# Mutating a nanobody against a Myxococcia SRPBCC family protein

The nanobody covers a surface of helices, strands and loops on its target, an SRPBCC family protein from Myxococcia. The site mixes charged, polar and hydrophobic side chains.

Target sequence: MGALSEFTTYAKATGSRLSDQPLLFETTRHLDVTQRELFNYVTDFDRASEWIWAAKKTWADDTKAQIPGQVGSVRMIQGAAGKPMRETVKEFEAPRLLAYSAHDAAFLGTCTDHLGVLACEPHPDGGTVVCWLAYGRLPRSAVKSWMGKKLFQVALGNGMKNLERKFPPR

Starting nanobody: QVQLQESGGGLVQAGGSLRLSCAGSGRTSDITYTAWFRQAPGKEREFVSSIYYRSGEIVYRDSVKGRFTIARDNAANAVYLQMNSLKPEDTAVYYCAARLNNEFDAYWGQGTQVTVSS

Folding the sequences together gives this model.
């Protein structure tokens, strides 16, 4: 409880430093996988379509990066239709934390200024705890705000379920 | 572990062409991404072009689009950068970098010098 609480506080501190927007969604799992293996998988953008919800093709545009896939790299996430979502890596603290900010409004325009934090930490009992945070600004309309929040819950929740299929829960 | 060796650099006049090669050895079957970066004296290393093996996506920095072409030769375990219409601003040490499946670090070559004179 204390170690997990400190880990979540660390992830949220990073998110609050990188974003002025409220935290909209968070999800946490304890997976039967090493920290290094989990971090390698979630930061391998050639394979991100295996677990990111609704992604059909994924890659990175490294034109603003010093190291491939790290800070300055833009994650390109192509769904079934439309232009790819573009997310710039803002923090890359291997093997513990990835933070990224979206260029475009997410979820049919229901969220702007989105920042995501994906962090992982070894659990004392073995395996790895992963925490996924979503910050962003929702529309002023109550209906659209509710829809945006739900779409985030679906997107990150399903992504986390896909990770659980890859790396069983502990 | 993977080792990368660049070749094909040299001195060329503006408007000329060079073809760089990045040859891999070791765990080459695990490579999923290869890129070219370059670094001019006194400047930060900057991205030039990349190829993602699974998606097939190719990316170019804007200033080289239409002039440079990246291509992969899987049989030779090599990636090439064809550089046409070279300009003095393309003068730099060119490095190749590769990422392996399920690894977050990149492997780097030692670099090859490209010098474009006016």
């Amino acid at each position: 409880m204390g170690a997990l609480s400190e880990f979540t506080t660390y992830a949220k501190a990073t998110g609050s430093r990188l974003s002025d927007q409220p935290l909209l969604f968070e999800t946490t799992r304890h997976l039967d996988v090493t920290q290094r293996e989990l971090f390698n998988y979630v930061t391998d953008f050639d394979r991100a379509s295996e677990w990111i919800w609704a992604a059909k093709k994924t890659w990175a545009d490294d034109t603003k990066a010093q190291i491939p896939g790290q800070v300055g790299s833009v994650r390109m996430i192509q769904g079934a239709a439309g232009k790819p979502m573009r997310e710039t890596v803002k923090e890359f603290e291997a093997p513990r934390l990835l933070a990224y900010s979206a260029h475009d409004a997410a979820f049919l325009g229901t969220c702007t200024d989105h920042l995501g934090v994906l962090a992982c930490e070894p659990h004392p009992d073995g395996g790895t705890v992963v925490c996924w945070l979503a910050y962003g600004r929702l529309p002023r309309s109550a209906v659209k705000s509710w829809m945006g929040k739900k779409l985030f819950q679906v997107a990150l929740g399903n992504g986390m379920k896909n990770l659980e299929r890859k790396f069983p829960p502990r | 572990q993977v080792q990368l060796q660049e070749s094909g650099g040299g001195l060329v006049q503006a408007g000329g062409s060079l073809r760089l090669s990045c040859a891999g050895s070791g765990r080459t079957s695990d490579i999923t991404y290869t890129a070219w970066f370059r670094q001019a004296p006194g400047k930060e290393r900057e991205f030039v072009s990349s190829i993602y093996y699974r998606s097939g996506e190719i990316v170019y920095r804007d200033s080289v689009k239409g002039r440079f072409t990246i291509a992969r030769d899987n049989a030779a375990n090599a990636v090439y950068l064809q550089m046409n219409s070279l300009k003095p601003e393309d003068t730099a040490v060119y490095y190749c970098a590769a990422r392996l499946n399920n690894e977050f670090d990149a492997y780097w070559g030692q670099g090859t010098q490209v010098t474009v004179s006016s």

All structures are computed, and each effect comes from comparing predicted interfaces rather than from measurement. Numbering is sequential along each chain, with no antibody scheme. Every mutation is in the binder, and each variant is built on and compared with the current lead, the best design so far.

## p.Glu103Asp

If I introduce p.Glu103Asp into CDR3, does predicted binding go down? No, it goes up, and this variant becomes the current lead. Glutamate only grazes target Asn40, whereas aspartate forms a salt bridge with target Arg36, as binder Asp105 now does too. The shorter side chain may help the loop present its negative charges to that arginine.

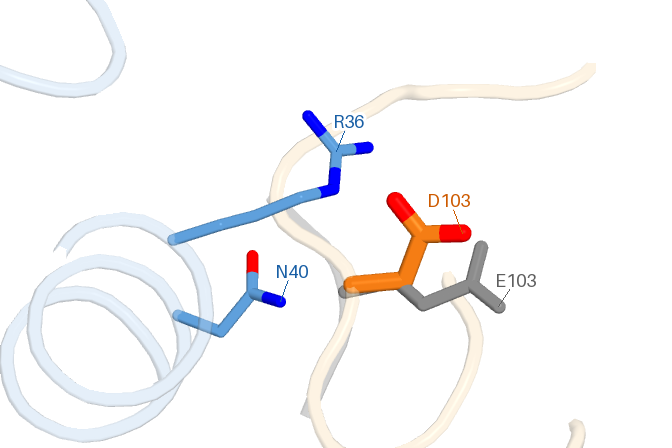
p.Glu103Asp beside target Arg36 and Asn40, with the old side chain gray, the new one orange and target residues blue. Here and below, any dashes link polar atoms that lie close in one sampled model; only those that persist from model to model count as bonds in the text.

## p.Ser55Asp

Is p.Ser55Asp, in CDR2, deleterious to binding? No, it is predicted to be neutral, and the lead stays. Both side chains rest against target Lys57, but aspartate makes no salt bridge there. A backbone hydrogen bond to target Asp46 disappears while binder Arg54 gains a salt bridge to that residue, perhaps an even trade.

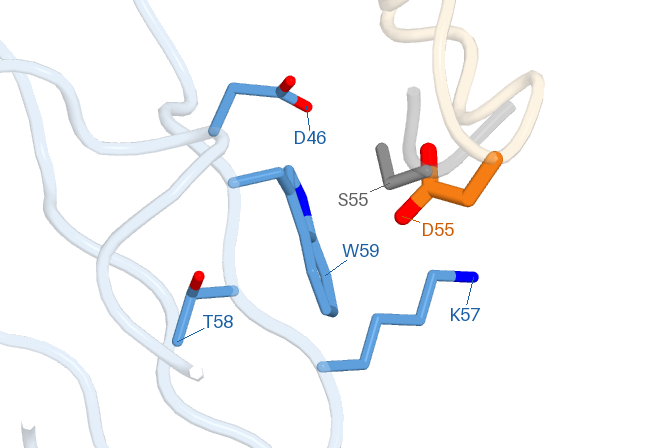
p.Ser55Asp near target Asp46 and Lys57.

## p.Tyr33Leu

Can you tell me if p.Tyr33Leu, in CDR1, compromises binding? Yes, modelled binding suffers, so tyrosine stays. Leucine still touches target Pro68 but cannot make tyrosine's hydrogen bond to target Asp62. Binder Tyr52 picks up a bond to Asp62 as neighbouring contacts rearrange, apparently without compensating.

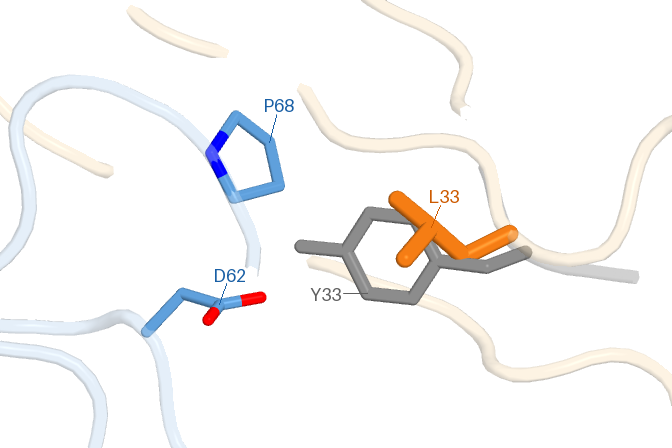
p.Tyr33Leu with target Asp62 and Pro68.

## p.Arg99Lys and p.Asn101Ser

What happens to affinity when p.Arg99Lys and p.Asn101Ser enter CDR3 together? Predicted affinity rises, and both carry forward in the current lead. Lysine keeps arginine's contact with target Pro68 but drops its hydrogen bond to the target's Thr43 backbone. Serine gives up asparagine's bond to target Arg47 and just brushes target Asp44. These losses do not explain the gain, and neither mutation can be credited alone.

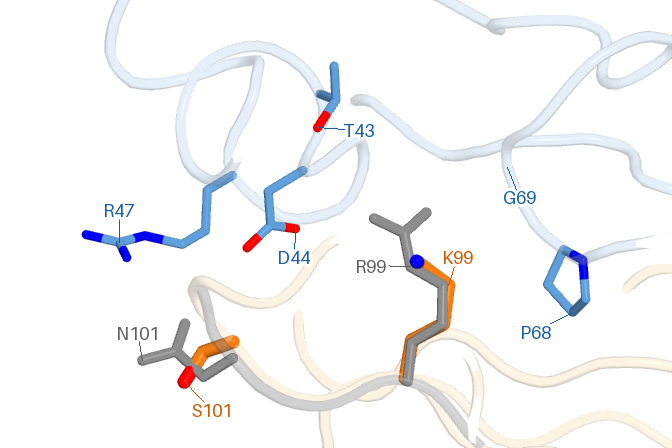
p.Arg99Lys and p.Asn101Ser near target Thr43, Asp44, Arg47 and Pro68.

## p.Asn102Glu

If I put p.Asn102Glu into CDR3, does computed binding go down? Yes, it drops, and asparagine stays. The backbone bond to target Asn40 survives, and a hydrogen bond to target Arg47 becomes a salt bridge. That looks favorable, so the contacts leave the drop unexplained. Another negative charge beside binder Asp103 and Asp105 may be costly.

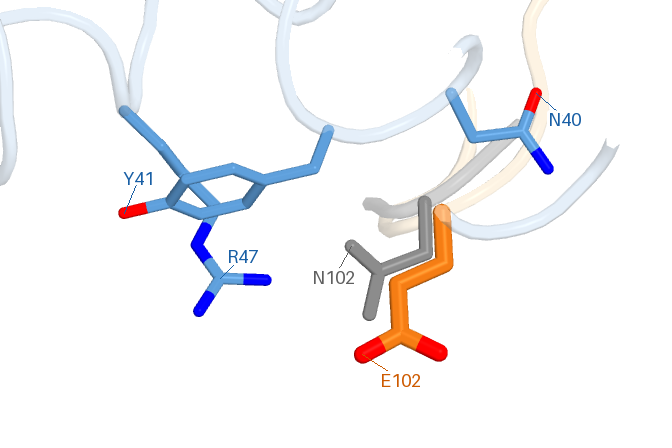
p.Asn102Glu with target Asn40 and Arg47.

## p.Asp103Thr and p.Phe104Leu

Are p.Asp103Thr and p.Phe104Leu, both in CDR3, deleterious together? Yes, the prediction worsens, and neither is kept. Binder Phe104 nestles among target Arg36, Phe39, Asn40, Phe92, Ala94 and Pro95, and its backbone bonds to Asn40. Leucine retains only packing with Phe39 and Asn40. Binder Asp103, which merely skims Asn40 in the lead's model, becomes a threonine with no stable contact, and binder Asp105 loses its bridge to Arg36. This variant alone cannot apportion the blame.

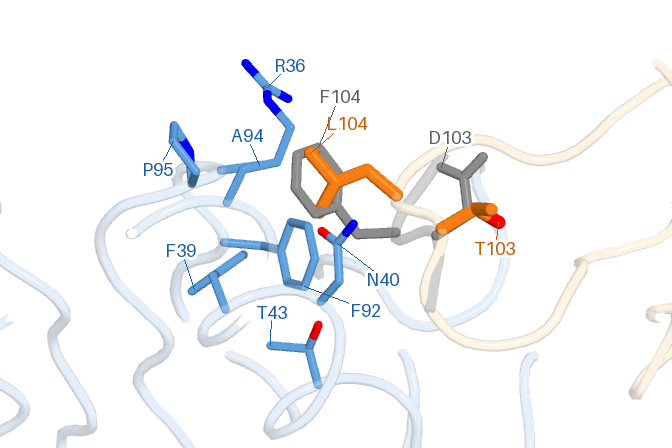
p.Asp103Thr and p.Phe104Leu near target Arg36, Phe39, Asn40 and Phe92.

## p.Phe104Leu

Can you tell me if p.Phe104Leu alone compromises binding? Yes, predicted binding weakens, so phenylalanine stays. Leucine keeps the backbone bond to target Asn40 and much of the packing, but no longer reaches target Phe92 or Pro95. A broad aromatic ring probably fills this largely hydrophobic patch better than a smaller, branched side chain.

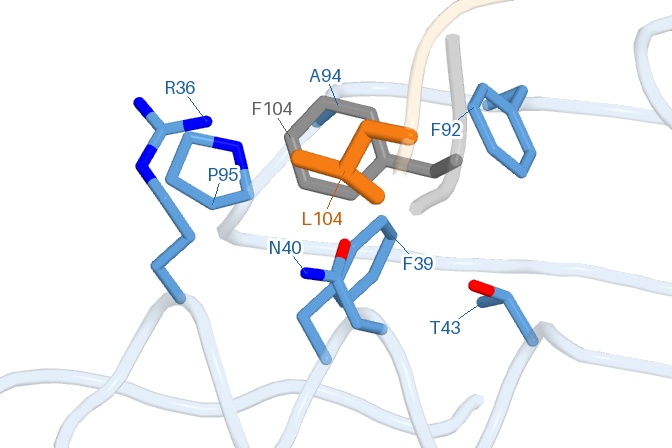
p.Phe104Leu among target Phe39, Asn40, Phe92 and Pro95.

## p.Asp105Leu

What happens to affinity when CDR3 takes p.Asp105Leu? Computed affinity holds steady, and the lead is unchanged. Aspartate's salt bridge to target Arg36 goes, and leucine finds no lasting partner. The bridge seems dispensable while the rest of the loop is intact.

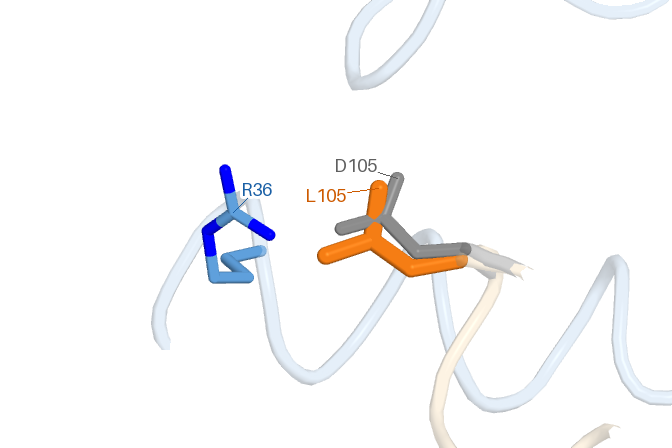
p.Asp105Leu near target Arg36.

## p.Ser101Leu

If I introduce p.Ser101Leu into CDR3, does predicted binding go down? No, it stays about level, and serine remains. A glancing contact with target Asp44 gives way to packing against target Arg47. The position appears to have room for a larger, nonpolar side chain without rewarding it.

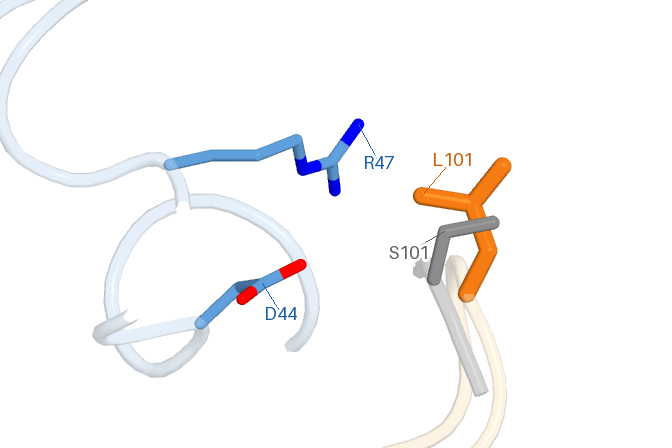
p.Ser101Leu with target Asp44 and Arg47.

## p.Arg54Ser and p.Ala97Arg

Is pairing p.Arg54Ser in CDR2 with p.Ala97Arg in CDR3 deleterious? Yes, severely so in the prediction, and both are discarded. In the lead, binder Arg54 lies against target Asp46 and forms a salt bridge with target Glu50, despite the like charge of target Arg47 nearby. Binder Ala97 lightly touches target Pro68. The variant cannot be placed reliably on the target, so its contacts are unknown. Losing the bridge, crowding position 97, or both could be responsible.

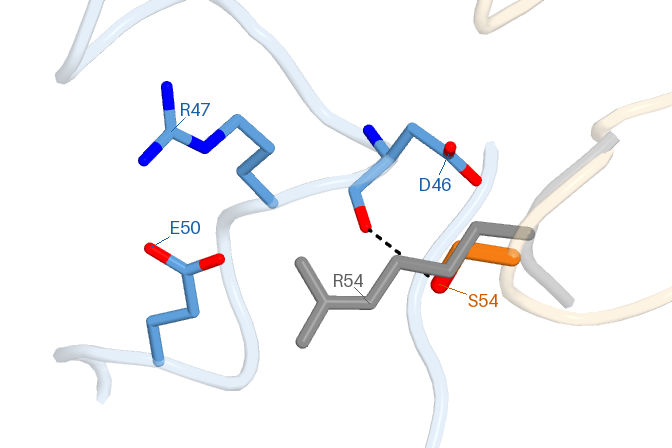
p.Arg54Ser near target Asp46, Arg47 and Glu50.

## p.Tyr33Phe and p.Ser55Tyr

Can you tell me if p.Tyr33Phe in CDR1 with p.Ser55Tyr in CDR2 compromises binding? Yes, modelled binding declines, and the lead stands. Phenylalanine keeps the contact with target Pro68 but lacks the hydroxyl that bonds to target Asp62. Binder Tyr55 still meets target Lys57 and adds hydrogen bonds to the target's Ser49 and Lys56 backbone. Neither mutation is isolated, though this result and p.Tyr33Leu together suggest that the hydroxyl matters.

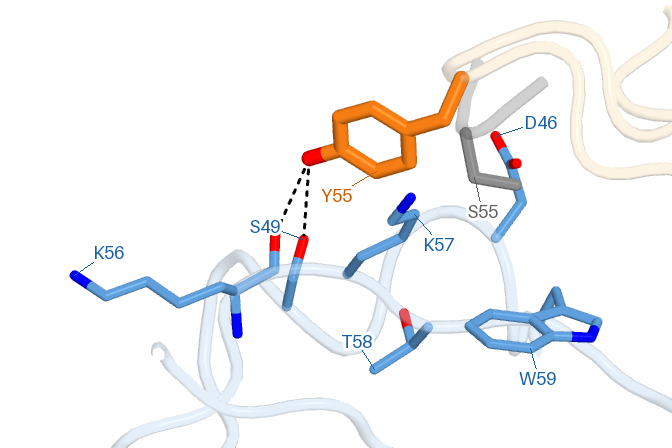
p.Ser55Tyr near target Ser49, Lys56 and Lys57.

## p.Ser50Met

What happens to affinity with p.Ser50Met in CDR2? Predicted affinity barely moves, and serine stays. Serine has no regular target contact, and methionine only brushes target Ala60 and Asp62. Binder Tyr33 packs more extensively, while binder Arg45 loses its backbone bond to target Gln66, so the shifts may cancel.

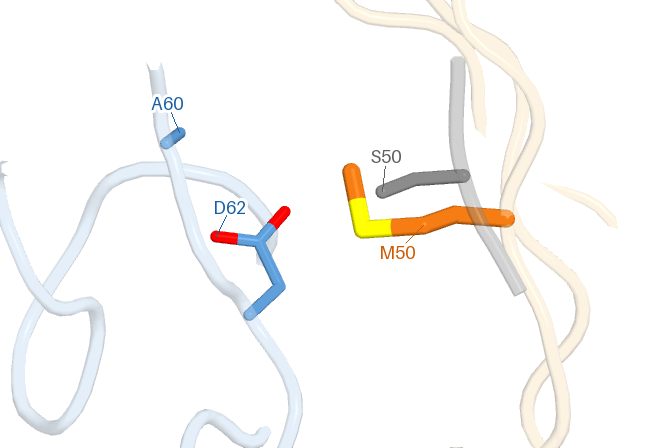
p.Ser50Met near target Ala60 and Asp62.

## p.Ala97Ile and p.Asp103Tyr

If I introduce p.Ala97Ile and p.Asp103Tyr into CDR3, does computed binding go down? No, it holds steady, and the lead remains. Like the residues they replace, isoleucine scarcely meets target Pro68 and tyrosine scarcely meets target Asn40. Binder Phe104 loses some packing, while framework Phe37 gains contact with target Gln66. In this pairing, at least, position 103 does not need an acid.

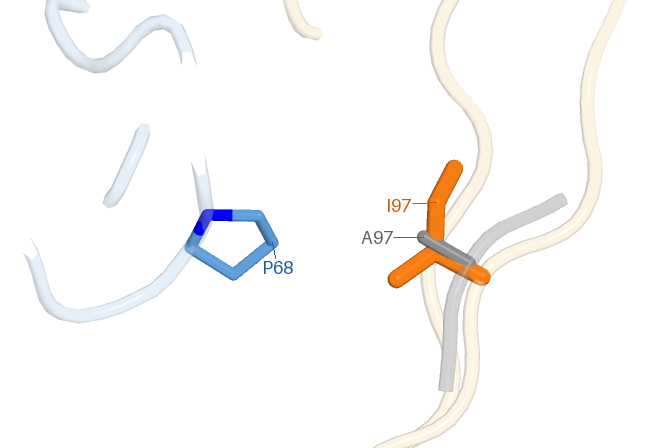
p.Ala97Ile beside target Pro68.

## p.Phe104Leu and p.Asp105Leu

Is combining p.Phe104Leu and p.Asp105Leu in CDR3 deleterious? Yes, predicted binding falls sharply, and neither is kept. Binder Leu104 touches target Phe39, Asn40 and Phe92 but loses the backbone bond, and neither leucine engages target Arg36. The loss exceeds that from p.Phe104Leu alone, although p.Asp105Leu alone is neutral. The salt bridge may become important once the aromatic anchor is gone.

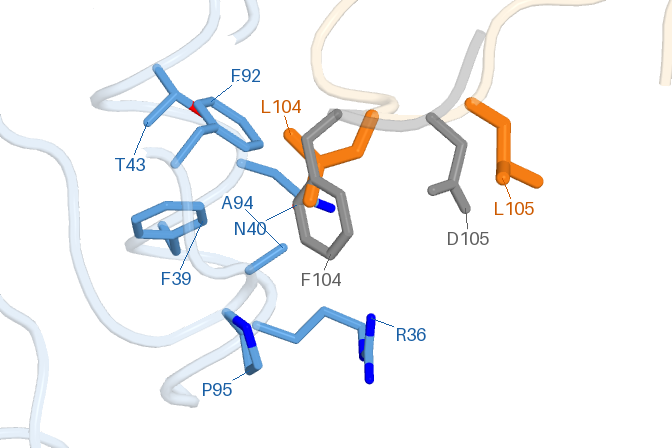
p.Phe104Leu and p.Asp105Leu near target Arg36, Phe39, Asn40 and Phe92.

## p.Tyr53Ile

Can you tell me if p.Tyr53Ile, in CDR2, compromises binding? No, modelled binding is intact but no better, so tyrosine stays. Neither side chain makes sustained contact with the target, which probably explains the indifference.

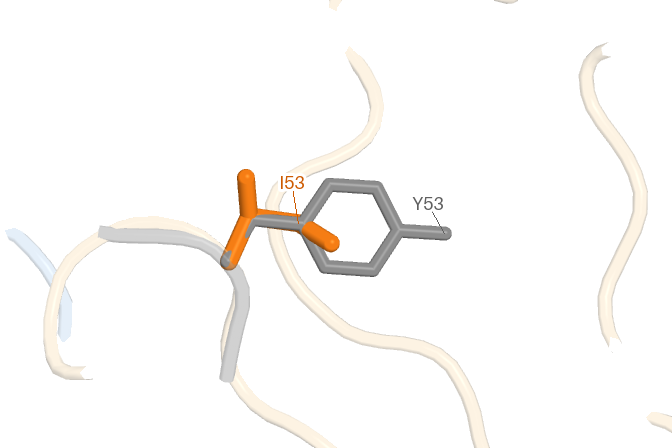
p.Tyr53Ile, with no target residue close enough to draw.

## p.Tyr52His

What happens to affinity when p.Tyr52His is introduced into CDR2? Predicted affinity rises, and this variant becomes the current lead. Histidine preserves tyrosine's packing against target Asp46, Trp59 and Ala60 and its hydrogen bond to the Ala60 backbone, while adding a bond to Asp46. Binder Tyr33 also gains packing with target Asp46, Ala60 and Asp62, though some neighbouring contacts fade. The compact, polar ring plausibly suits this acidic spot and leaves Tyr33 more room.

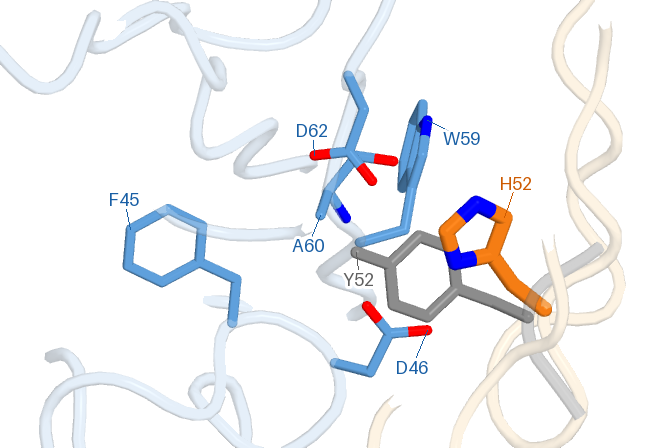
p.Tyr52His among target Asp46, Trp59 and Ala60.

## The resulting design and its site

The best design carries p.Tyr52His, p.Arg99Lys, p.Asn101Ser and p.Glu103Asp. Its interface is confidently modelled, and its predicted binding is far better than the starting nanobody's.

Final sequence: QVQLQESGGGLVQAGGSLRLSCAGSGRTSDITYTAWFRQAPGKEREFVSSIHYRSGEIVYRDSVKGRFTIARDNAANAVYLQMNSLKPEDTAVYYCAAKLSNDFDAYWGQGTQVTVSS

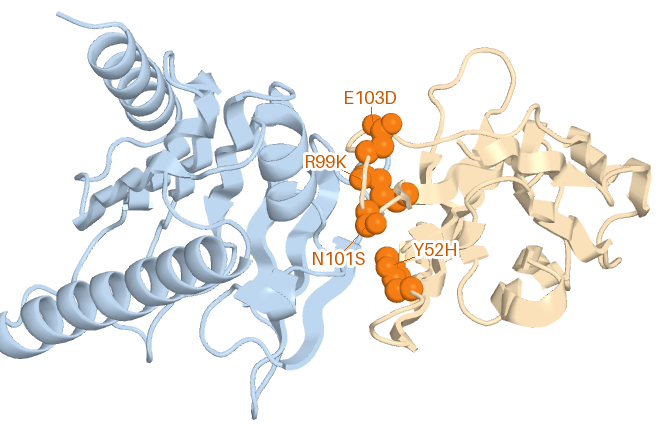
The whole final complex, with the target pale blue, the binder pale orange and side chains that differ from the start as orange spheres.

The predictions favor an aromatic ring at binder position 104 against target Phe39, Phe92 and Pro95, tyrosine at 33 to bond with target Asp62, and histidine at 52 beside target Asp46 and Ala60. They also favor aspartate over glutamate at 103, near target Arg36, and Lys99 with Ser101 as a pair.

Binder Arg54 and Glu57 form salt bridges with target Glu50 and Lys57, respectively. Framework Phe37, Glu44, Arg45, Phe47 and Trp108 cover the target loop from Asp62 to Pro68. None of these binder residues is tested alone.

Binder positions 50, 53, 55 and 101 tolerate the single substitutions tried on them in the lead, without predicted gain. The predictions argue against leucine at 104, especially without Asp105, against losing the Tyr33 hydroxyl, against glutamate at 102, and against combining Ser54 with Arg97.